Mutating an antibody Fv against inorganic pyrophosphatase

Target sequence: MENLFWSRLDQLIASSEIIIDRPKGSRHPRYPDFTYPLDYGYLTGTTTVDGHGVDVWQGSVEHRRLTAIACTVDIEKKDAEIKLIIGCTEEDIGIIEDFHNGPFQSAIIIRRE

Starting Fv, with each chain numbered sequentially: VH: EVQLLESGGGLVQPGGSLRLSCAASGFRYGILYPSWVRQAPGKGLEWVSAIFIADGSTYYADSVKGRFTISRDNSKNTLYLQMNSLRAEDTAVYYCAKGLWNFAYWGQGTLVTVSS VL: DIQMTQSPSSLSASVGDRVTITCRASQSISLFFNWYQQKPGKAPKLLIYAVSILQSGVPSRFSGSGSGTDFTLTISSLQPEDFATYYCQQTYSLKGYTFGQGTKVEIK

Here is the predicted structure of the unmutated complex.
Amino acid sequence: MENLFWSRLDQLIASSEIIIDRPKGSRHPRYPDFTYPLDYGYLTGTTTVDGHGVDVWQGSVEHRRLTAIACTVDIEKKDAEIKLIIGCTEEDIGIIEDFHNGPFQSAIIIRRE
Amino acid sequence: EVQLLESGGGLVQPGGSLRLSCAASGFRYGILYPSWVRQAPGKGLEWVSAIFIADGSTYYADSVKGRFTISRDNSKNTLYLQMNSLRAEDTAVYYCAKGLWNFAYWGQGTLVTVSS
Amino acid sequence: DIQMTQSPSSLSASVGDRVTITCRASQSISLFFNWYQQKPGKAPKLLIYAVSILQSGVPSRFSGSGSGTDFTLTISSLQPEDFATYYCQQTYSLKGYTFGQGTKVEIK
């Protein structure tokens, strides 16, 4: 039986709109030579510690299935967050993991089972 | 266990061509953010080329630009370096390495000797 | 192109010595800086990343420090297995991951 955590995230996604404000190929605001490897955005109507909505990675497959989350710690921003991983292949998830494991940030990936 | 294994090195004359391969195993996602790094005998490490899998962008050191081509196969488990118009200064051990922000994974290297 | 300059090119030291190797970048590279160890006939091994974070399995006698353009690798008490060549690397410019020229640490 699936954990309620995942079904609660499905409910949150279903009641929200995904806004992509960092499309694939756009420049990173802190690392000027780096571009976003996938579409990145947030859920409307949600809030996090910094006042923005819950962050979302939207991958290369057309469906909006939630398959994982990235749990991040950013030592420069001094925050910890959950990033939703929607419509992502295993390769997309690996790209996201590498993105979030740089000099200022670390992440673990928790996959939905 | 994760592993990178280079092959395809050998002796080639100046102006010749050679194709190197790097086989990846044990990685969940295949080879992400691979690079080629070379080391001439008795010399230091020189980054040669990288491919960024997300957008397919390729990058080359000025010393090899226009002569070398990096690619990755459809299975995403094999990295290639096509080396054309080889010169004596291309003589080196060629390493396959993996990482976006640092190279945590390295192969054992394959020797390319360019000599008449 | 970001040039990485190591000093010294080589040094001789005894087991138990404190060893310091420096690396200078031609421009500020923030925390996008790594150290590698290479023994003869072997591939390089990641030692320290993000200036100061030890890679898993690296002994605590190794430490890294610095910021911006000037970086230091320190071995607090040199062991027999630490005689090797050490390379710095920048990953600030994703279009050219340049290495320093190396520092060979030899037995005195």
């Amino acid at each position: 039986m699936e954990n309620l955590f995942w079904s609660r995230l499905d409910q949150l996604i279903a009641s929200s709109e995904i806004i992509i404000d960092r499309p694939k190929g756009s420049r990173h605001p802190r690392y000027p030579d780096f571009t976003y490897p996938l579409d990145y955005g947030y859920l409307t109507g949600t809030t996090t510690v910094d006042g923005h909505g819950v962050d979302v990675w939207q991958g290369s497959v057309e469906h909006r299935r939630l398959t994982a989350i990235a749990c991040t710690v950013d030592i420069e921003k001094k925050d910890a967050e959950i990033k939703l991983i929607i419509g992502c292949t295993e390769e997309d998830i690996g790209i996201i993991e590498d993105f979030h494991n740089g000099p200022f940030q670390s992440a673990i990936i928790i996959r939905r089972e | 266990e994760v592993q990178l294994l280079e092959s395809g090195g050998g002796l080639v004359q100046p102006g010749g061509s050679l194709r190197l391969s790097c086989a990846a195993s044990g990685f969940r996602y295949g080879i992400l953010y691979p690079s080629w790094v070379r080391q001439a005998p008795g010399k230091g490490l020189e980054w040669v080329s990288a491919i960024f899998i997300a957008d397919g962008s390729t990058y080359y050191a000025d010393s090899v630009k226009g002569r070398f081509t990096i690619s990755r196969d459809n299975s995403k488990n094999t990295l290639y370096l096509q080396m054309n118009s080889l010169r004596a200064e291309d003589t080196a051990v060629y390493y396959c390495a993996k990482g976006l922000w640092n190279f945590a994974y390295w192969g054992q290297g394959t020797l390319v000797t360019v000599s008449s | 192109d970001i040039q990485m300059t190591q000093s010294p090119s080589s040094l001789s030291a005894s087991v138990g010595d404190r060893v310091t190797i420096t690396c200078r970048a031609s421009q500020s590279i923030s925390l996008f800086f790594n150290w590698y160890q290479q023994k003869p006939g072997k591939a390089p091994k990641l030692l320290i990343y993000a200036v100061s974070i030890l890679q898993s399995g690296v002994p605590s006698r190794f430490s890294g420090s610095g910021s911006g353009t000037d970086f230091t690798l320190t071995i607090s008490s040199l062991q027999p297995e630490d005689f090797a060549t050490y390379y710095c690397q920048q990953t600030y410019s994703l279009k050219g991951y340049t290495f320093g020229q190396g520092t060979k640490v030899e037995i005195k």

All structures and outcomes here are computed predictions, untested by experiment.

1. Is heavy-chain Y29->L + L32->V + W101->Y + light-chain L31->K harmful or helpful? The heavy-chain residues meet the target's E90–D98 helix, W101 also reaches target F34, G102 and P103, and light-chain L31 touches target F104. The prediction is very harmful. The mutant has no reliable docked structure, so the loss cannot be traced to any one mutation.

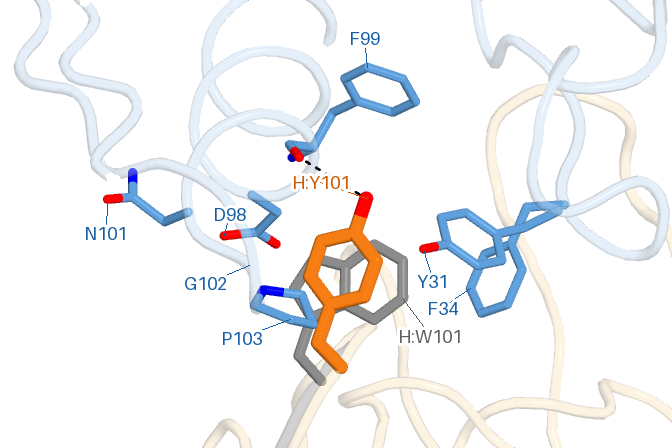
Heavy-chain W101->Y near target F34, D98 and P103, with the old side chain gray, the new one orange and target residues blue. Each close-up shows one of several predicted models, with close polar atoms joined by dashes; a bond that most other predictions lack is treated as absent in the text.

2. Does heavy-chain F52->W + A54->G + light-chain S93->K + L94->Q compromise binding? F52 has no stable contact, A54 touches target K24, P37 and I95, S93 grazes target D33, and L94 rests on target F34. No, predicted binding strengthens, and this mutant becomes the current lead. Q94 keeps F34 and adds hydrogen bonds to target T35, K93 lies against D33, and G54 retains only a backbone bond to K24. Polar partners for this target loop may explain the gain.

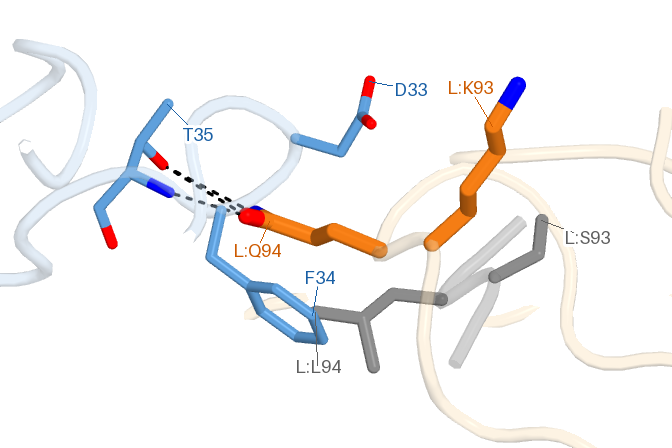
Light-chain L94->Q + S93->K beside target D33, F34 and T35.

3. What is expected of heavy-chain Y29->I + light-chain K93->S? Y29 touches target E90 and G94 and hydrogen-bonds to E97 and R111, while K93 meets target D33. Binding is likely comparable to the current lead, which stays. I29 settles against target E90 and E91, and S93 hydrogen-bonds to D33. Neither the tyrosine's bonds nor the lysine's charge seems essential.

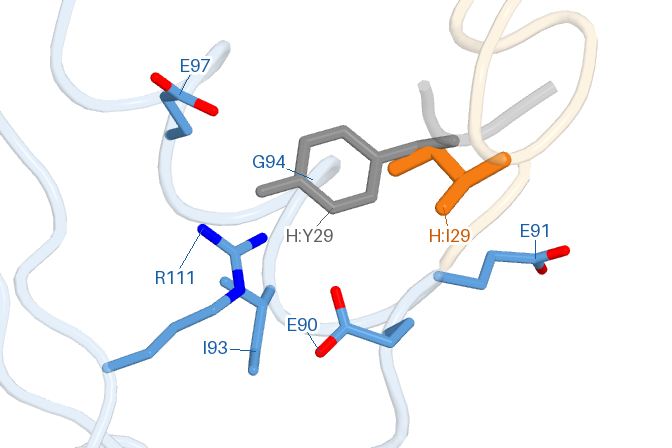
Heavy-chain Y29->I near target E90, E91, E97 and R111.

4. How would binding shift with light-chain F32->Y + Q94->R? F32 sits against target Y31, P103 and F104, and Q94 touches target F34 and bonds to T35. It would likely weaken sharply. Y32 keeps the same partners, but R94 loses the bond to T35's backbone and the antibody shifts position. The longer arginine may fit poorly, though the added hydroxyl could also matter.

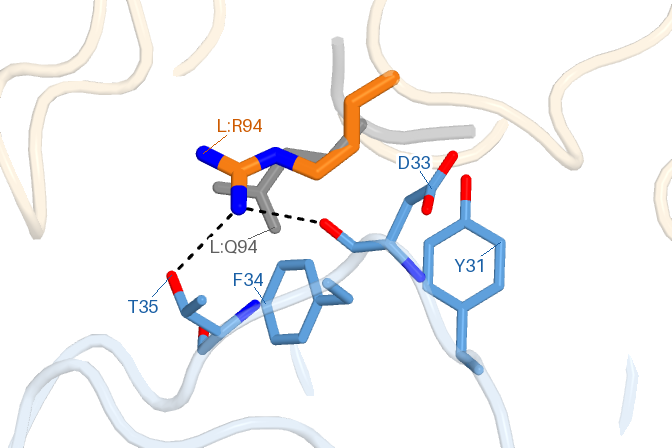
Light-chain Q94->R beside target D33, F34 and T35.

5. How does heavy-chain I53->Y + light-chain F32->L rate? I53 touches target E91, and F32 spans target Y31, P103 and F104. Very harmful, most likely. Y53 moves to target I95, L32 misses F104, and light-chain Q94 loses a bond to target T35. Leucine may be too small for this ring-rich patch, or tyrosine may displace the binder.

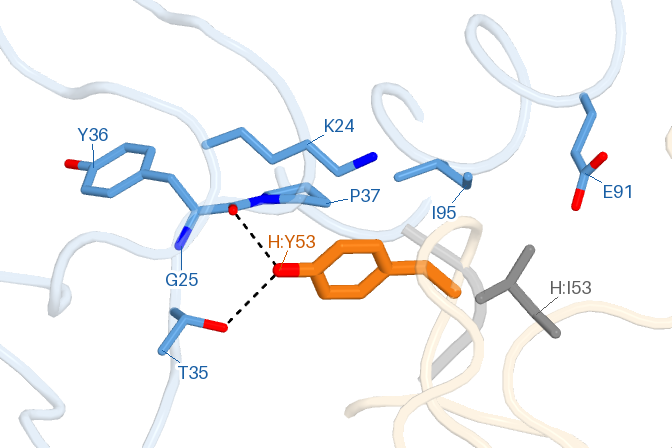
Heavy-chain I53->Y near target P37, E91 and I95.

6. Is heavy-chain N102->W + light-chain Y92->F harmful or helpful? N102 makes no lasting contact, and Y92 only brushes target Y31, D33 and F34. It is predicted to help, and becomes the current lead. W102 lies over target G102 and P103, while F92 stays peripheral. The indole is the likelier contributor, since glycine and proline offer a surface that a flat ring can cover.

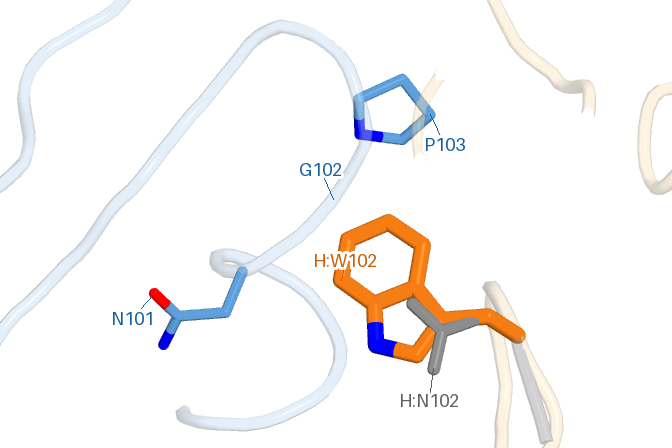
Heavy-chain N102->W beside target N101, G102 and P103.

7. Does heavy-chain R28->S + Y29->I + Y33->R + W102->Y compromise binding? R28 is near the like-charged target R111, Y29 meets target G94 and R111, Y33 has no stable partner, and W102 covers target G102 and P103. Yes, severely in the prediction. R33 gains a salt bridge to target D98, but S28 holds nothing, I29 moves to target E90 and E91, and Y102 merely grazes target N101. As I29 was tolerated earlier, the lost tryptophan cover is a plausible cause.

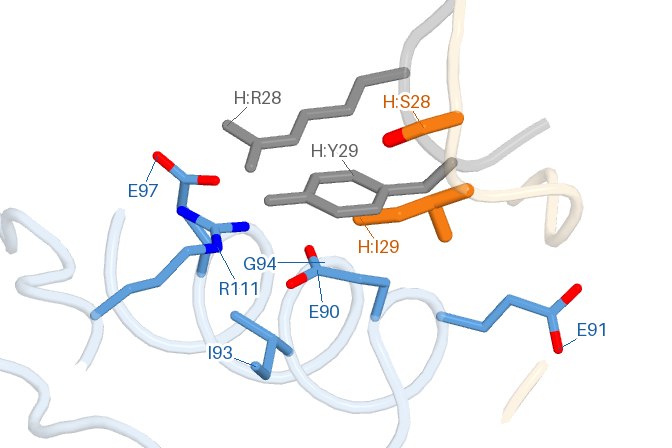
Heavy-chain Y29->I + R28->S near target E90, E91 and R111.

8. What is expected of light-chain F92->G + Y97->G? Both rings skim target F34, and F92 also skims D33. Binding is likely far weaker than the current lead's. So little direct contact disappears that contacts do not explain it. Two glycines may loosen CDR-L3, the loop that presents Q94 to the target.

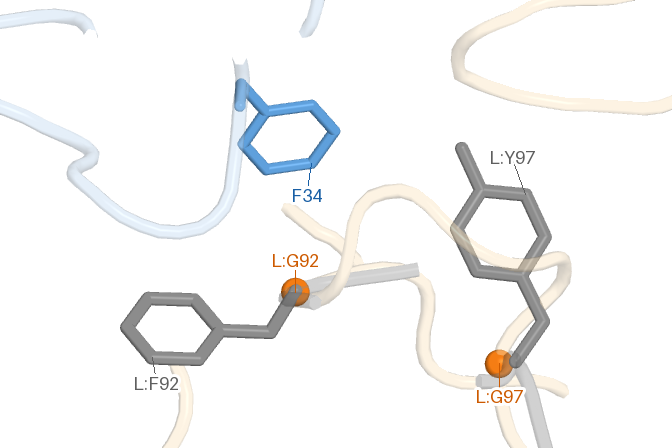
Light-chain F92->G + Y97->G near target F34.

9. How would binding shift with heavy-chain Y29->S + Y33->W? Y29 touches target G94 and bonds to R111, while Y33 has no firm contact. It would probably strengthen, and this mutant becomes the current lead. W33 reaches target P37, I95 and D98, hydrogen-bonding to D98. S29 bonds to the backbone of target E90, and heavy-chain R28 now rests against E90 and R111. Tryptophan plausibly suits this mixed site by offering both nonpolar surface and a hydrogen-bond donor, though serine may share the credit.

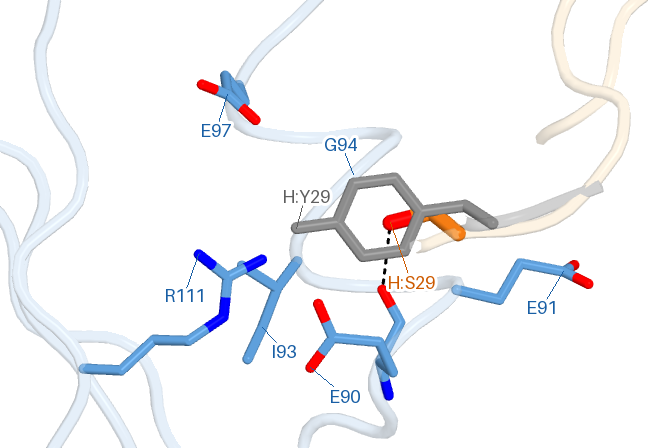
Heavy-chain Y29->S near target E90, G94 and R111.

10. How does light-chain T91->W + F92->W rate? Both residues lightly touch target F34, and F92 also grazes D33. Most likely very harmful, so the current lead stands. W91 presses on F34 and W92 only skims D33, while light-chain Q94 loses its F34 contact and its backbone bond to D33. The added bulk may crowd Q94 out of place.

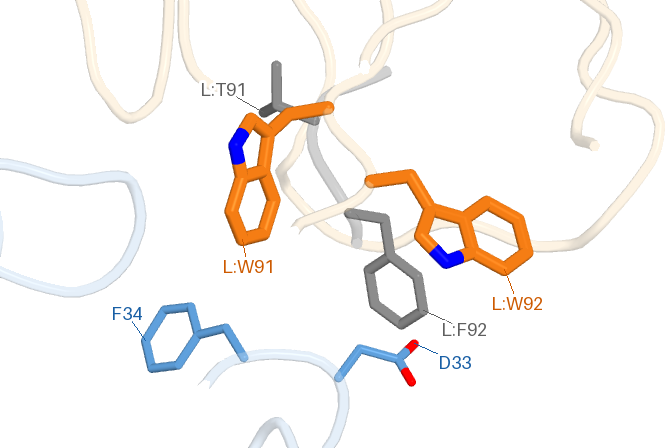
Light-chain T91->W + F92->W beside target D33 and F34.

11. Is heavy-chain L32->P + light-chain L31->H harmful or helpful? L32 lies along target E91, G94 and I95, and L31 touches target F104. Neither; it is predicted to be roughly neutral and is not kept. P32 retains G94 and I95, and H31 retains F104. Hydrogen bonds are lost and gained elsewhere, but the preserved packing may be enough.

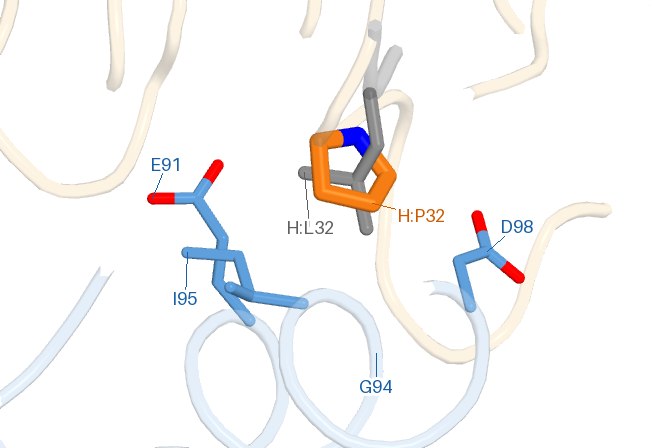
Heavy-chain L32->P beside target E91, G94 and I95.

12. Does heavy-chain W102->E + light-chain S30->G + F32->L + F92->W compromise binding? W102 covers target N101–P103, F32 meets target Y31, F34, P103 and F104, and S30 and F92 make only glancing contacts. Yes, predicted binding falls steeply. E102 just brushes N101, L32 misses F34 and F104, G30 loses contact, and W92 remains marginal. Removing rings from both sides of P103 probably costs too much packing.

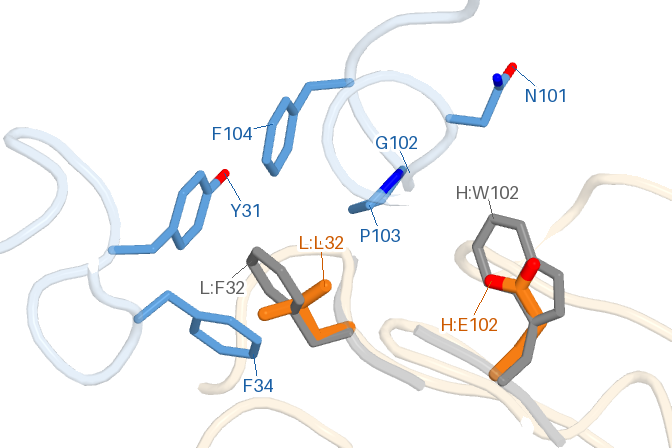
Light-chain F32->L + heavy-chain W102->E around target Y31, P103 and F104.

13. What is expected of heavy-chain W52->I + light-chain L31->M + F32->W + K93->M? W52 now touches target F34 and bonds to T35, L31 and F32 share target F104, and K93 meets target D33. Binding is likely much weaker than the current lead's. I52 loses contact, M31 keeps F104, M93 moves to F34, and W32 holds only target Y31 and P103. A larger ring at light-chain 32 seems not to ensure more packing, though the other losses may matter as much.

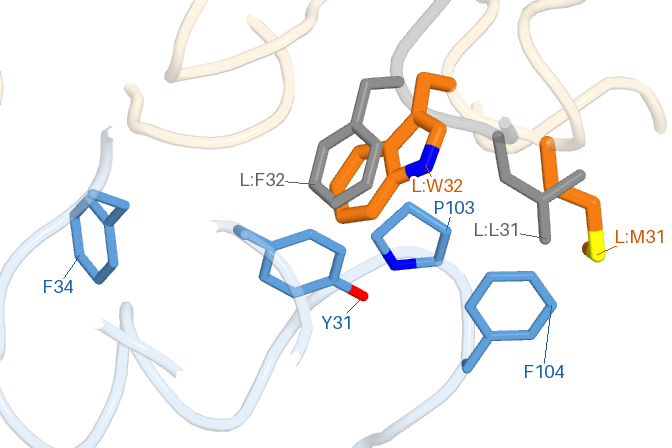
Light-chain F32->W + L31->M near target Y31, P103 and F104.

14. How would binding shift with heavy-chain L32->Y + W101->V? L32 lines the target helix, while W101 touches target F34, F99, G102 and P103 and bonds to D98's backbone. It would likely weaken greatly. Y32 trades target E91 for D98, and V101 keeps only F34. Valine has neither the indole's reach nor its donor, which makes it the likelier cause.

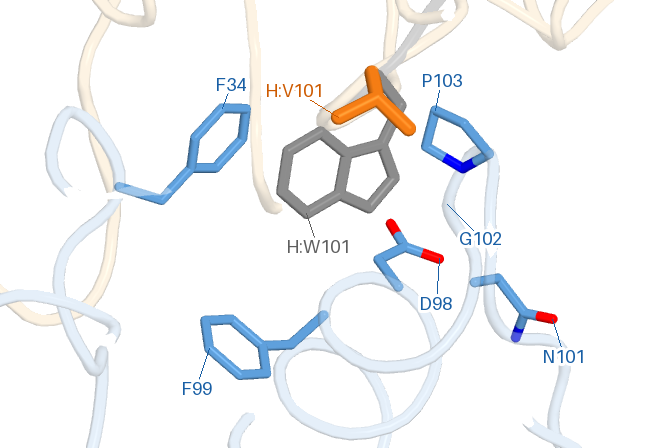
Heavy-chain W101->V among target F34, D98, F99 and P103.

15. How does heavy-chain S29->T + I53->P + D55->N + L100->R rate? S29 bonds to target E90's backbone, I53 touches target I95, D55 grazes target K24, and L100 rests on target D98 and F99. Very harmful, most likely. P53 and N55 keep their partners, and T29 touches E90 and G94 without the bond. R100 makes only faint contacts, and heavy-chain W33 loses target P37 and I95. Arginine may be too long and polar here, despite the nearby aspartate.

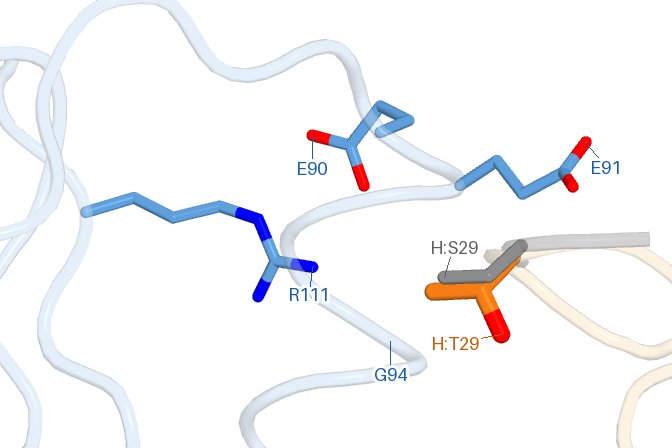
Heavy-chain S29->T near target E90 and G94.

Mutant 9 is the best design overall, with a confidently modelled interface and predicted binding far better than the start. It carries heavy-chain Y29->S + Y33->W + F52->W + A54->G + N102->W + light-chain Y92->F + S93->K + L94->Q.

Its sequence: VH: EVQLLESGGGLVQPGGSLRLSCAASGFRSGILWPSWVRQAPGKGLEWVSAIWIGDGSTYYADSVKGRFTISRDNSKNTLYLQMNSLRAEDTAVYYCAKGLWWFAYWGQGTLVTVSS VL: DIQMTQSPSSLSASVGDRVTITCRASQSISLFFNWYQQKPGKAPKLLIYAVSILQSGVPSRFSGSGSGTDFTLTISSLQPEDFATYYCQQTFKQKGYTFGQGTKVEIK

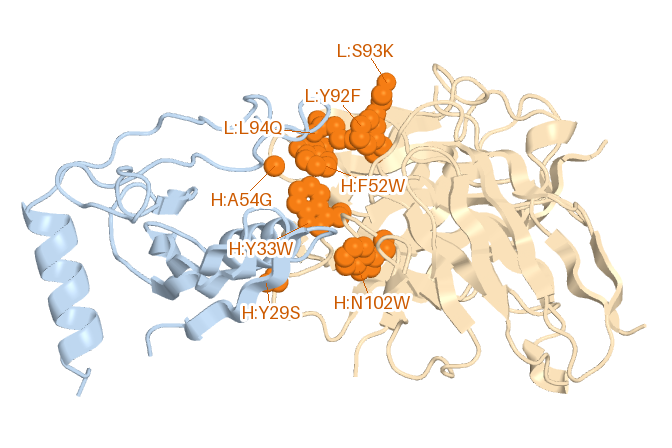
The final complex, with the target pale blue, the binder pale orange and side chains that differ from the start as orange spheres.

What does this target want from a binder? The mutations came in groups, so single-position preferences are inferred. The predictions favor aromatic cover around target F34 and G102–F104, from tryptophans at heavy-chain 101 and 102 and phenylalanine at light-chain 32. Along the target helix they favor tryptophan at heavy-chain 33, serine at 29 and compact nonpolar residues at 32, 53 and 100, with framework R72 pairing with target E91. At target D33–T35 they favor hydrogen-bonding partners: glutamine at light-chain 94 and tryptophan at heavy-chain 52. Light-chain 31 and 93 appear more tolerant.

The predictions argue against shrinking the heavy-chain tryptophans, replacing light-chain F32, or putting paired glycines or tryptophans into CDR-L3. Every mutant that introduced arginine also fared far worse, so nearby acidic target residues do not by themselves justify added positive charge.